Researcher: The target is a YciI family protein from Mucilaginibacter: MTPVSAYKEPHHVMLVFEEKETVNPQHTCINERVNYYENLKNRGKVLLSGNFWNQAHDFIIVYVSSDTELEQIIDNDPAVRNNLLELVKAMPF

The starting design is a 90-residue minibinder: SEAERALRILKERARKNGWEVEVLERKEYERESKRRRGRIRKVIELRILMRPVSEKARRELAEVLENSPLYKYFNPRRDENLYLSVRFVQ

Folding the sequences together gives this model.
């Protein structure tokens, strides 16, 4: 049986996203995604966001207290729901 | 400021977990908001180095690089660090 989490205390996780090459929607969800993470930031759940140097990937550092909360943040991301981005790594620290 | 607070928290948390954080570049400039005509928005851009300084952090980075499409862009011998760009808009 695999442990659910190494920690039960609130912690930060870097989420790394990659664009899906096979998707070319005519309507972007950029504004919806910005509002989504702005709301999370106002609730203390986002520390910062940005991109990697010379890479097409972006990242968001979130502050969560459970795997369930982390999964909800990822699954409710408008770009994830619209199949525009894919989570490629979640790195706790 | 928001940028200074977020950076302070990142540095503290990262160090606690075996990472060292260094700001390599800081740029500050203004731009006009497209949504609010005539409003000037202050932008702060940071280029940040995250270096693993514990064995656990080094192993986590190596695992990410080996199991990620990023591997060919993050050579463990050359690119033993994460390089991040962060933008704050006020």
């Amino acid at each position: 049986m695999t442990p659910v989490s190494a920690y039960k205390e609130p912690h930060h996780v870097m989420l790394v996203f990659e664009e899906k090459e096979t998707v070319n929607p005519q309507h972007t969800c950029i504004n919806e995604r910005v509002n989504y993470y702005e709301n999370l930031k106002n609730r203390g759940k986002v520390l910062l966001s940005g991109n990697f140097w010379n890479q097409a990937h972006d990242f968001i550092i979130v502050y969560v207290s459970s795997d369930t909360e982390l999964e909800q943040i990822i699954d409710n991301d408008p770009a994830v729901r619209n199949n525009l981005l894919e989570l490629v790594k979640a790195m706790p620290f | 400021s928001e940028a200074e607070r977020a950076l302070r928290i990142l540095k503290e948390r990262a160090r606690k977990n075996g990472w060292e954080v260094e700001v390599l570049e800081r740029k500050e400039y203004e731009r006009e908001s497209k949504r609010r005509r005539g409003r000037i928005r202050k932008v702060i851009e940071l280029r940040i180095l995250m270096r693993p300084v514990s064995e656990k952090a080094r192993r986590e980075l190596a695992e990410v690089l080996e199991n990620s499409p990023l591997y060919k862009y993050f050579n463990p011998r050359r690119d033993e660090n994460l390089y991040l760009s962060v933008r704050f808009v006020q």

How does it sit?

Modeller: The structures and effects on binding described here all come from computation, not experiment. The binder's third strand pairs with the target's backbone at Asn51 and Trp53, and binder Leu84 rests against target Met14, Phe52 and Phe59. The binder's first helix covers target Leu47, Leu48 and Phe93.

Researcher: If we change Asn67 to Lys in the binder's second helix, does predicted binding suffer?

Modeller: No, it is predicted to improve greatly, making this the best design so far. Asn67 has no steady contact and the lysine only grazes target Asp67. The binder shifts, however, bringing its Leu61 and Leu65 onto target Pro92, and Leu61 onto target Phe93, which may explain the gain.

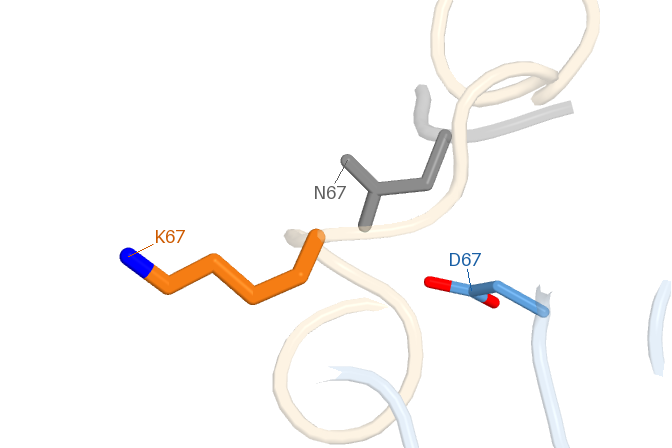
Asn67 to Lys near target Asp67, with the old side chain gray, the new one orange and target residues blue. In every panel, a dashed line is a polar contact in that particular model; a bond that most other predictions lack is treated as absent in the text.

Researcher: Keeping Lys67, is Ala6 to Lys in the first helix likely to be harmful?

Modeller: Yes, predicted binding weakens. Alanine only brushes target Leu47 and Leu48, while lysine lies against both and hydrogen-bonds to the Leu47 backbone. But binder Glu2 loses its salt bridge to target Lys41, perhaps disturbed by the added positive charge.

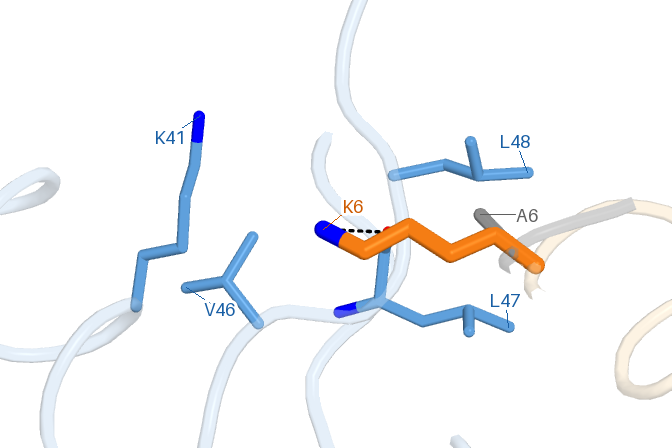
Ala6 to Lys, with target Lys41, Leu47 and Leu48.

Researcher: With Arg13 to Leu in that helix, is predicted binding stronger or weaker?

Modeller: Much weaker, as modelled. Leucine keeps arginine's contact with target His12 and adds Phe93, but the binder shifts and loses packing at target Met14 and Asn51. A local hydrophobic gain seems to cost fit elsewhere.

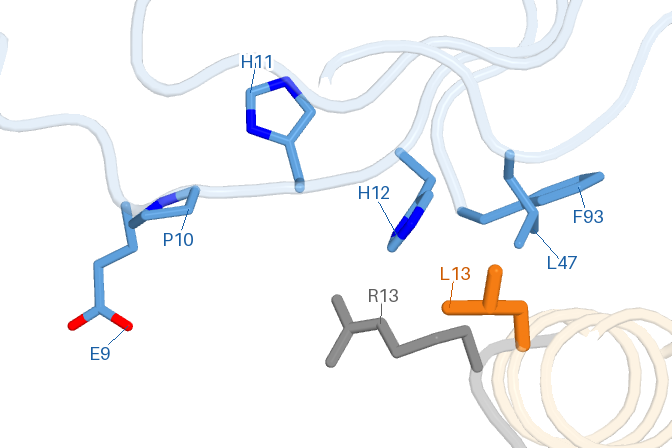
Arg13 to Leu, with target His12, Leu47 and Phe93.

Researcher: Can Arg13 to Leu be beneficial alongside the loop changes Leu70 to Glu and Tyr71 to Leu?

Modeller: No, the set is predicted to be very detrimental. Leu13 again reaches target His12 and Phe93, and position 71 has no steady contact either way. Binder position 70 trades packing against target Leu70 and Ile74 for probable repulsion from target Asp67.

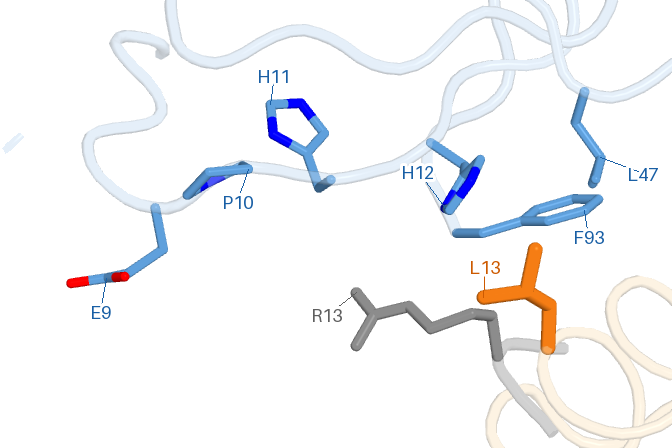
Arg13 to Leu in the combined design, with target His12 and Phe93.

Researcher: Would Arg47 to Lys, in the binder's second strand, make predicted binding suffer?

Modeller: No, it is expected to hold steady. Both long, positive side chains lie against target Trp53 and appear interchangeable there. Arg47 stays.

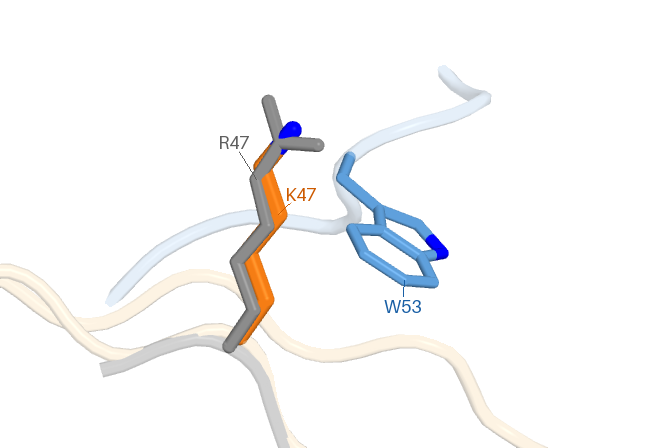
Arg47 to Lys, with target Trp53.

Researcher: Are Glu2 to Tyr, Ile9 to Phe and Arg13 to Gln together likely to do harm?

Modeller: Yes, the predicted harm is large. The original first-helix residues meet target Lys41, Leu47 and His12 respectively, and tyrosine cannot reproduce Glu2's salt bridge. The variant cannot be placed reliably, so its contacts are unknown.

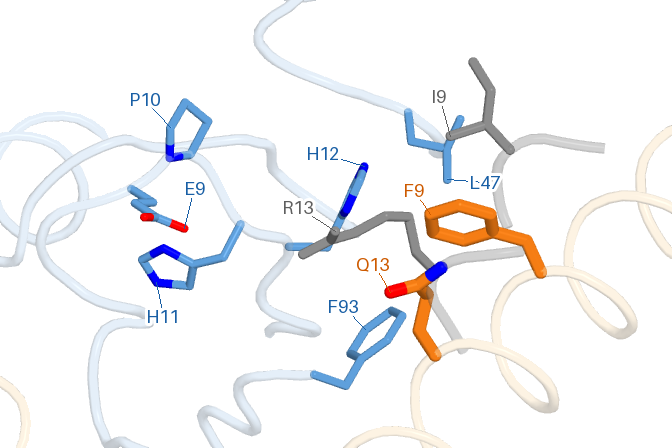
Arg13 to Gln and Ile9 to Phe, with target His12, Leu47 and Phe93.

Researcher: Stronger or weaker in prediction: Ile9 to Val, Leu10 to Phe and Arg13 to Ile?

Modeller: Predicted binding is weaker. Val9 still touches target Leu47, Phe10 extends from there to target Leu48, Ile61 and Phe93, and Ile13 adds target Phe93 to His12. Yet binder Leu82 and Leu84 leave target Met14, suggesting that the helix gains at the strand's expense.

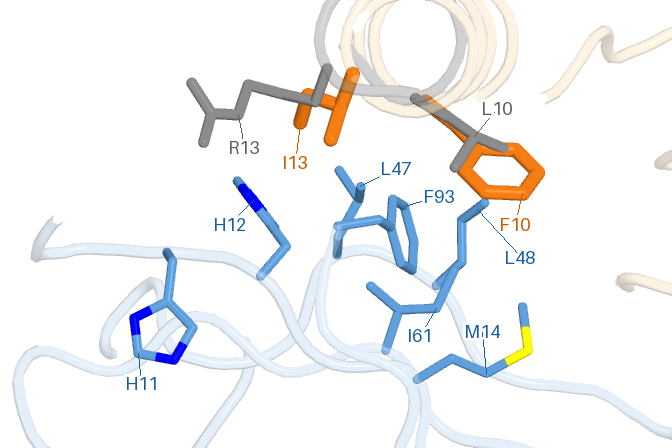
Leu10 to Phe and Arg13 to Ile, with target His12, Leu48, Ile61 and Phe93.

Researcher: Can binder Leu70 to Glu alone be regarded as beneficial?

Modeller: No, predicted binding falls sharply. Leucine sits against target Leu70 and Ile74, a hydrophobic patch poorly suited to a charge, and glutamate finds no steady partner. The binder moves, pulling its Leu61 and Leu65 off target Pro92.

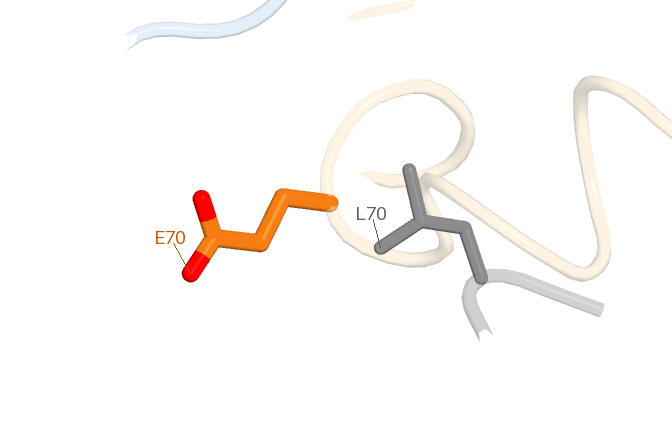
Leu70 to Glu, with the old binder overlaid on the new pose and no target residue close enough to draw.

Researcher: Would predicted binding suffer with Phe74 to Leu in the loop, plus Leu84 to Ser and Phe88 to Tyr in the third strand?

Modeller: Yes, the predicted loss is severe, and no trustworthy pose emerges. Beforehand, Phe74 touches target Ala90 and Pro92, and Phe88 touches target Leu48. Small, polar serine probably cannot replace Leu84 against target Met14, Phe52 and Phe59, though its effect is not isolated.

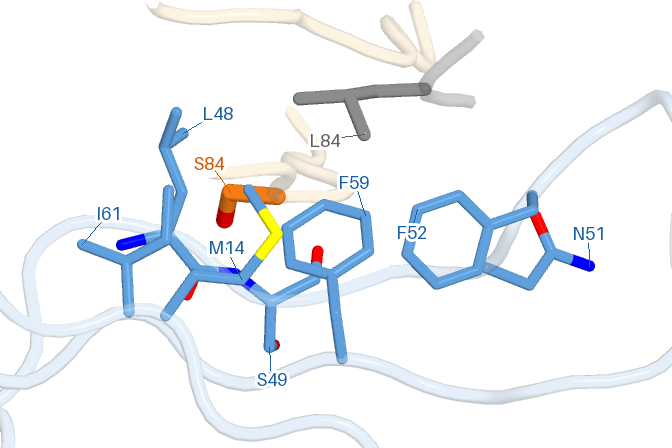
Leu84 to Ser overlaid on the earlier pose, with target Met14, Phe52 and Phe59.

Researcher: Is harm likely from Leu24 to Tyr in the first strand, with Phe74 to His and Ser85 to Gly?

Modeller: Yes, a large loss is predicted. Tyr24 only skims target Trp53, where leucine sits closely, and His74 loses target Ala90 and Pro92. Gly85 retains the backbone bond to target Asn51, but has no side chain to rest against it or Trp53.

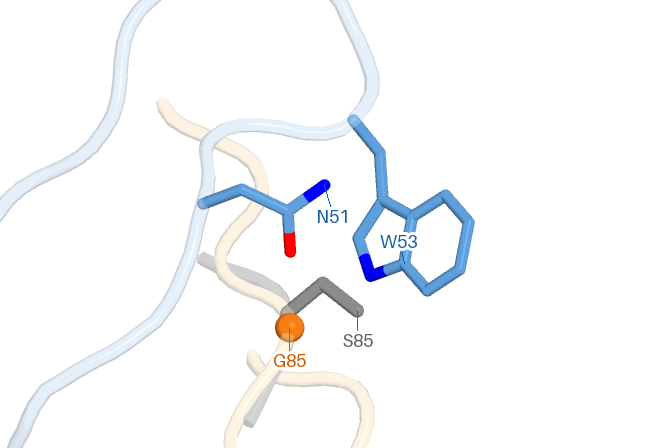
Ser85 to Gly, with target Asn51 and Trp53.

Researcher: For Ala6 to Leu, Pro69 to Glu and Tyr83 to Leu, is modelled binding stronger or weaker?

Modeller: Far weaker, by prediction. Leu6 packs more fully against target Leu47, and loop position 69 swaps target Glu71 for a backbone hydrogen bond to target Glu18. Leu83 still pairs with target Trp53 but loses Asn54. The binder shifts, and its Leu61 leaves target Pro92 and Phe93.

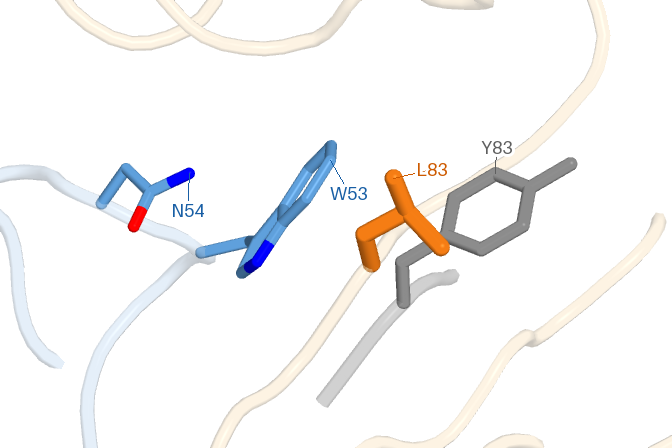
Tyr83 to Leu, with target Trp53 and Asn54.

Researcher: Does Phe74 to Pro count as beneficial?

Modeller: No, it is predicted to be detrimental. The aromatic ring lies against target Ala90 and Pro92, whereas proline makes no lasting contact and the binder shifts. The ring may help hold this particular pose.

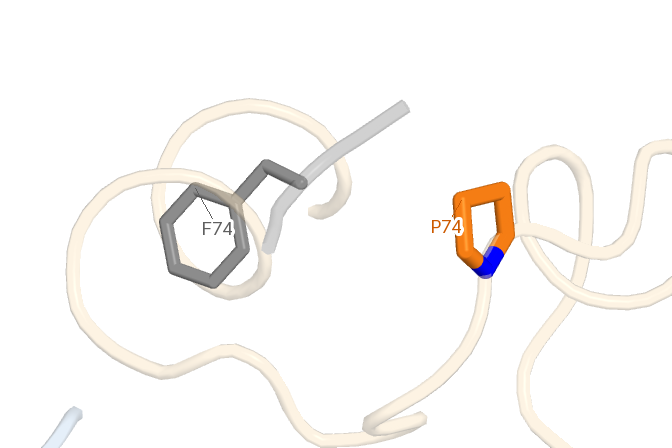
Phe74 to Pro, with the old binder overlaid on the new pose and no target residue close enough to draw.

Researcher: The best design so far still carries only Asn67 to Lys. Would predicted binding suffer on adding Ile48 to Leu, Ser54 to Ala and Tyr71 to Leu?

Modeller: No, it is predicted to improve, and all three are kept. Binder position 48, in the second strand, still grazes target Trp53, and loop position 54 still lacks a steady contact. Leu71, unlike tyrosine, settles against target Phe52 and His57, a plausible but unisolated source of the gain. The pose shifts, with binder Asn17 replacing Leu61 and Leu65 at target Pro92.

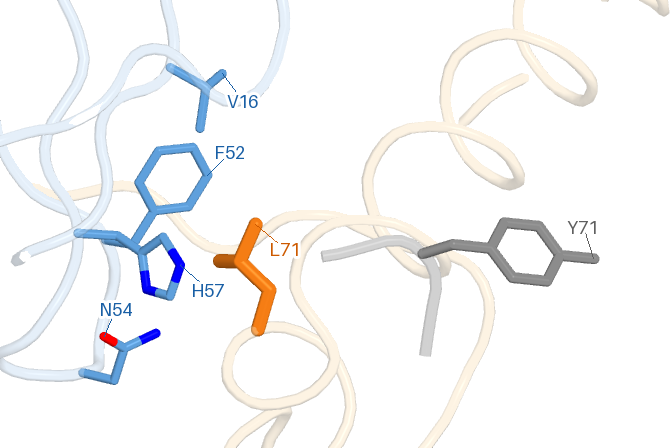
Tyr71 to Leu, with the old binder overlaid on the new pose beside target Phe52 and His57.

Researcher: On that design, can Val64 to Leu, Leu70 to Glu and Phe74 to Pro be considered beneficial?

Modeller: Yes, predicted binding improves, giving a new best design so far. In the second helix, Val64 touches only target Lys89, while the longer leucine also reaches hydrophobic Val16 and Met91. Glu70 trades packing against target His57 for a backbone hydrogen bond to Asn54, and position 74 moves from target Asn54 to Trp53. Both loop changes hurt singly in the earlier pose, but the contacts they disrupt there are already gone, which may explain the difference.

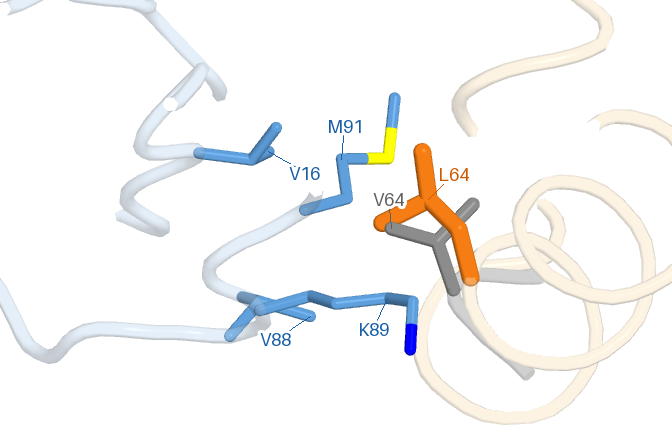
Val64 to Leu, with target Val16, Lys89 and Met91.

Researcher: From there, do Tyr83 to Leu, Ser85 to His and Arg87 to Phe make predicted binding stronger or weaker?

Modeller: Weaker, as computed. Leu83 loses backbone pairing with target Trp53. His85 keeps its pairing with target Asn51 but drops serine's hydrogen bond to Trp53, and Phe87 cannot make arginine's bond to target Asn51. This strand edge appears to value its hydrogen bonds.

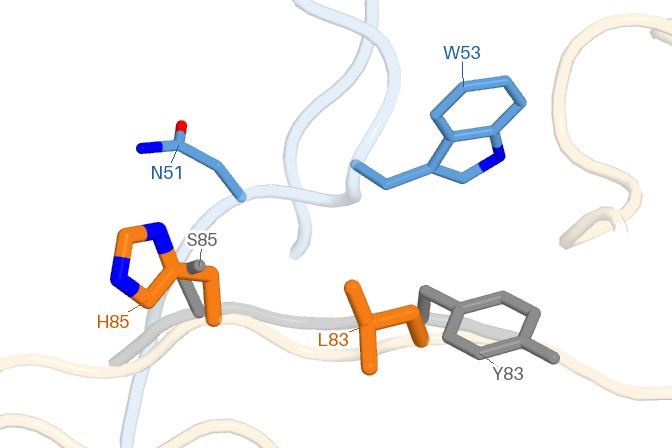
Ser85 to His and Tyr83 to Leu, with target Asn51 and Trp53.

Researcher: If we instead change Ile9 to Arg, Leu64 to Pro and Leu84 to Met, does predicted binding suffer?

Modeller: Yes, a steep drop is predicted. Arg9 keeps target Leu47, and Met84 keeps target Phe52 and Phe59 but loses a backbone bond to Trp53. Pro64 gives up target Val16 and Met91, scarcely reaches Lys89, and may also distort its helix.

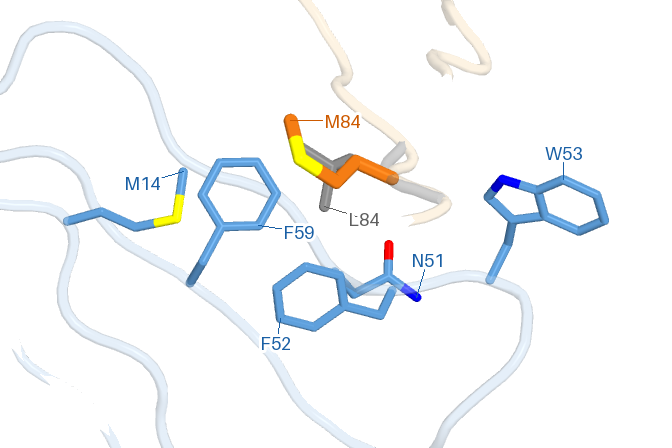
Leu84 to Met, with target Phe52, Trp53 and Phe59.

Researcher: Are Arg47 to Tyr, Glu63 to Lys and Leu71 to Trp likely to be harmful?

Modeller: Yes, predicted binding declines. Tyr47 stays on target Trp53, and Trp71 adds target Val16 to Phe52 and His57. However, reversing the charge at second-helix position 63 removes a salt bridge to target Lys89, and binder Leu64 loses target Met91. Either could contribute.

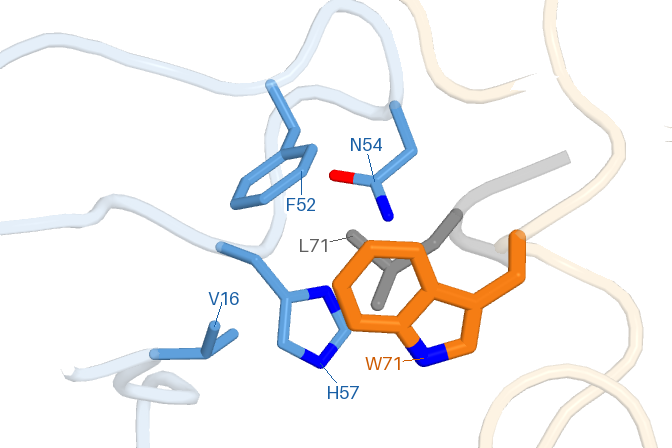
Leu71 to Trp, with target Val16, Phe52 and His57.

Researcher: Is Ile9 to Glu predicted to bind more strongly or more weakly?

Modeller: Neither; predicted binding is about equal, so Ile9 stays. Glutamate also lies against target Leu47, presumably through its carbon stem, suggesting that this contact needs no fully hydrophobic residue.

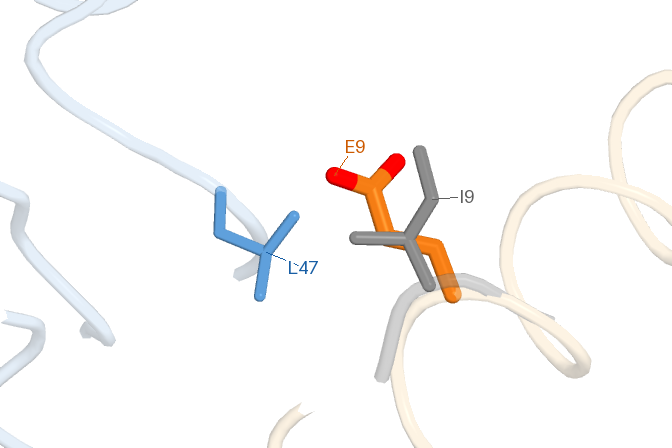
Ile9 to Glu, with target Leu47.

Researcher: Can Arg13 to Glu, Leu71 to Tyr and Lys72 to Pro be regarded as beneficial?

Modeller: No, they are predicted to be highly detrimental. Glu13 still touches target His12, and position 72 has no steady contact either way. Tyr71 loses leucine's hold on target Phe52 and His57, while binder Ser68 loses target Glu18 and His57, so the loop seems to loosen.

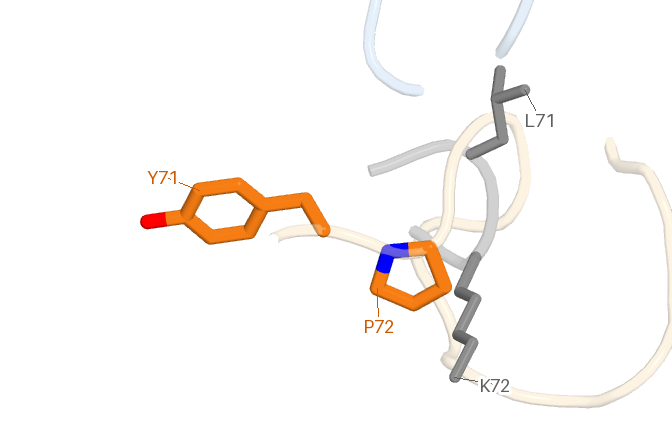
Leu71 to Tyr and Lys72 to Pro, with the old binder overlaid on the new pose and no target residue close enough to draw.

Researcher: Which design is best overall?

Modeller: The one combining Ile48 to Leu, Ser54 to Ala, Val64 to Leu, Asn67 to Lys, Leu70 to Glu, Tyr71 to Leu and Phe74 to Pro: SEAERALRILKERARKNGWEVEVLERKEYERESKRRRGRIRKVIELRLLMRPVAEKARRELAELLEKSPELKYPNPRRDENLYLSVRFVQ

It is predicted to bind far better than the starting design, with a confidently modelled interface.

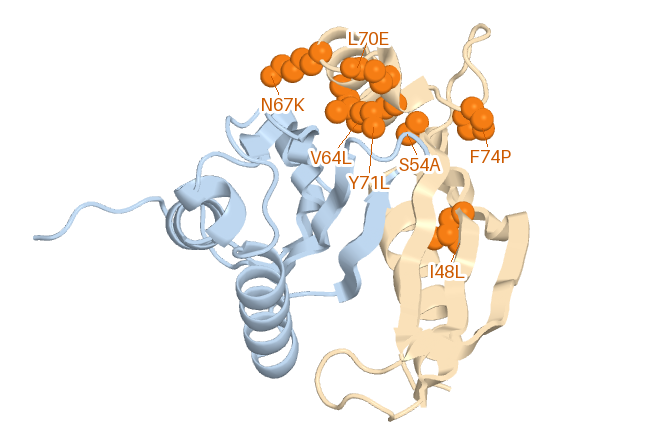
The whole final complex, with the target pale blue, the binder pale orange and the changed side chains as orange spheres.

Researcher: What does this target want from a binder?

Modeller: The predictions favor a strand that pairs with target Asn51 and Trp53, carrying Tyr83, hydrogen-bonding side chains at 85 and 87, and hydrophobic Leu84 against target Phe52 and Phe59. They favor leucine at binder position 71 against target Phe52 and His57, leucine at 64 against target Val16 and Met91, and acidic Glu60 and Glu63 beside target Lys89. Much of this rests on modelled contacts and grouped changes; only Lys67, which ends up against target Val88, shows a predicted gain alone.

In the binder's first helix, they favor small Ala6 and keeping Arg13 beside target His12, while position 9 tolerates glutamate. They disfavor proline in the second helix, a small polar residue at 84, and extra bulk that costs contacts elsewhere. Binder positions 70 and 74 depend on the pose: large hydrophobic residues are favored while they face hydrophobic patches, and glutamate and proline are accommodated once the loop lies by target Trp53 and Asn54.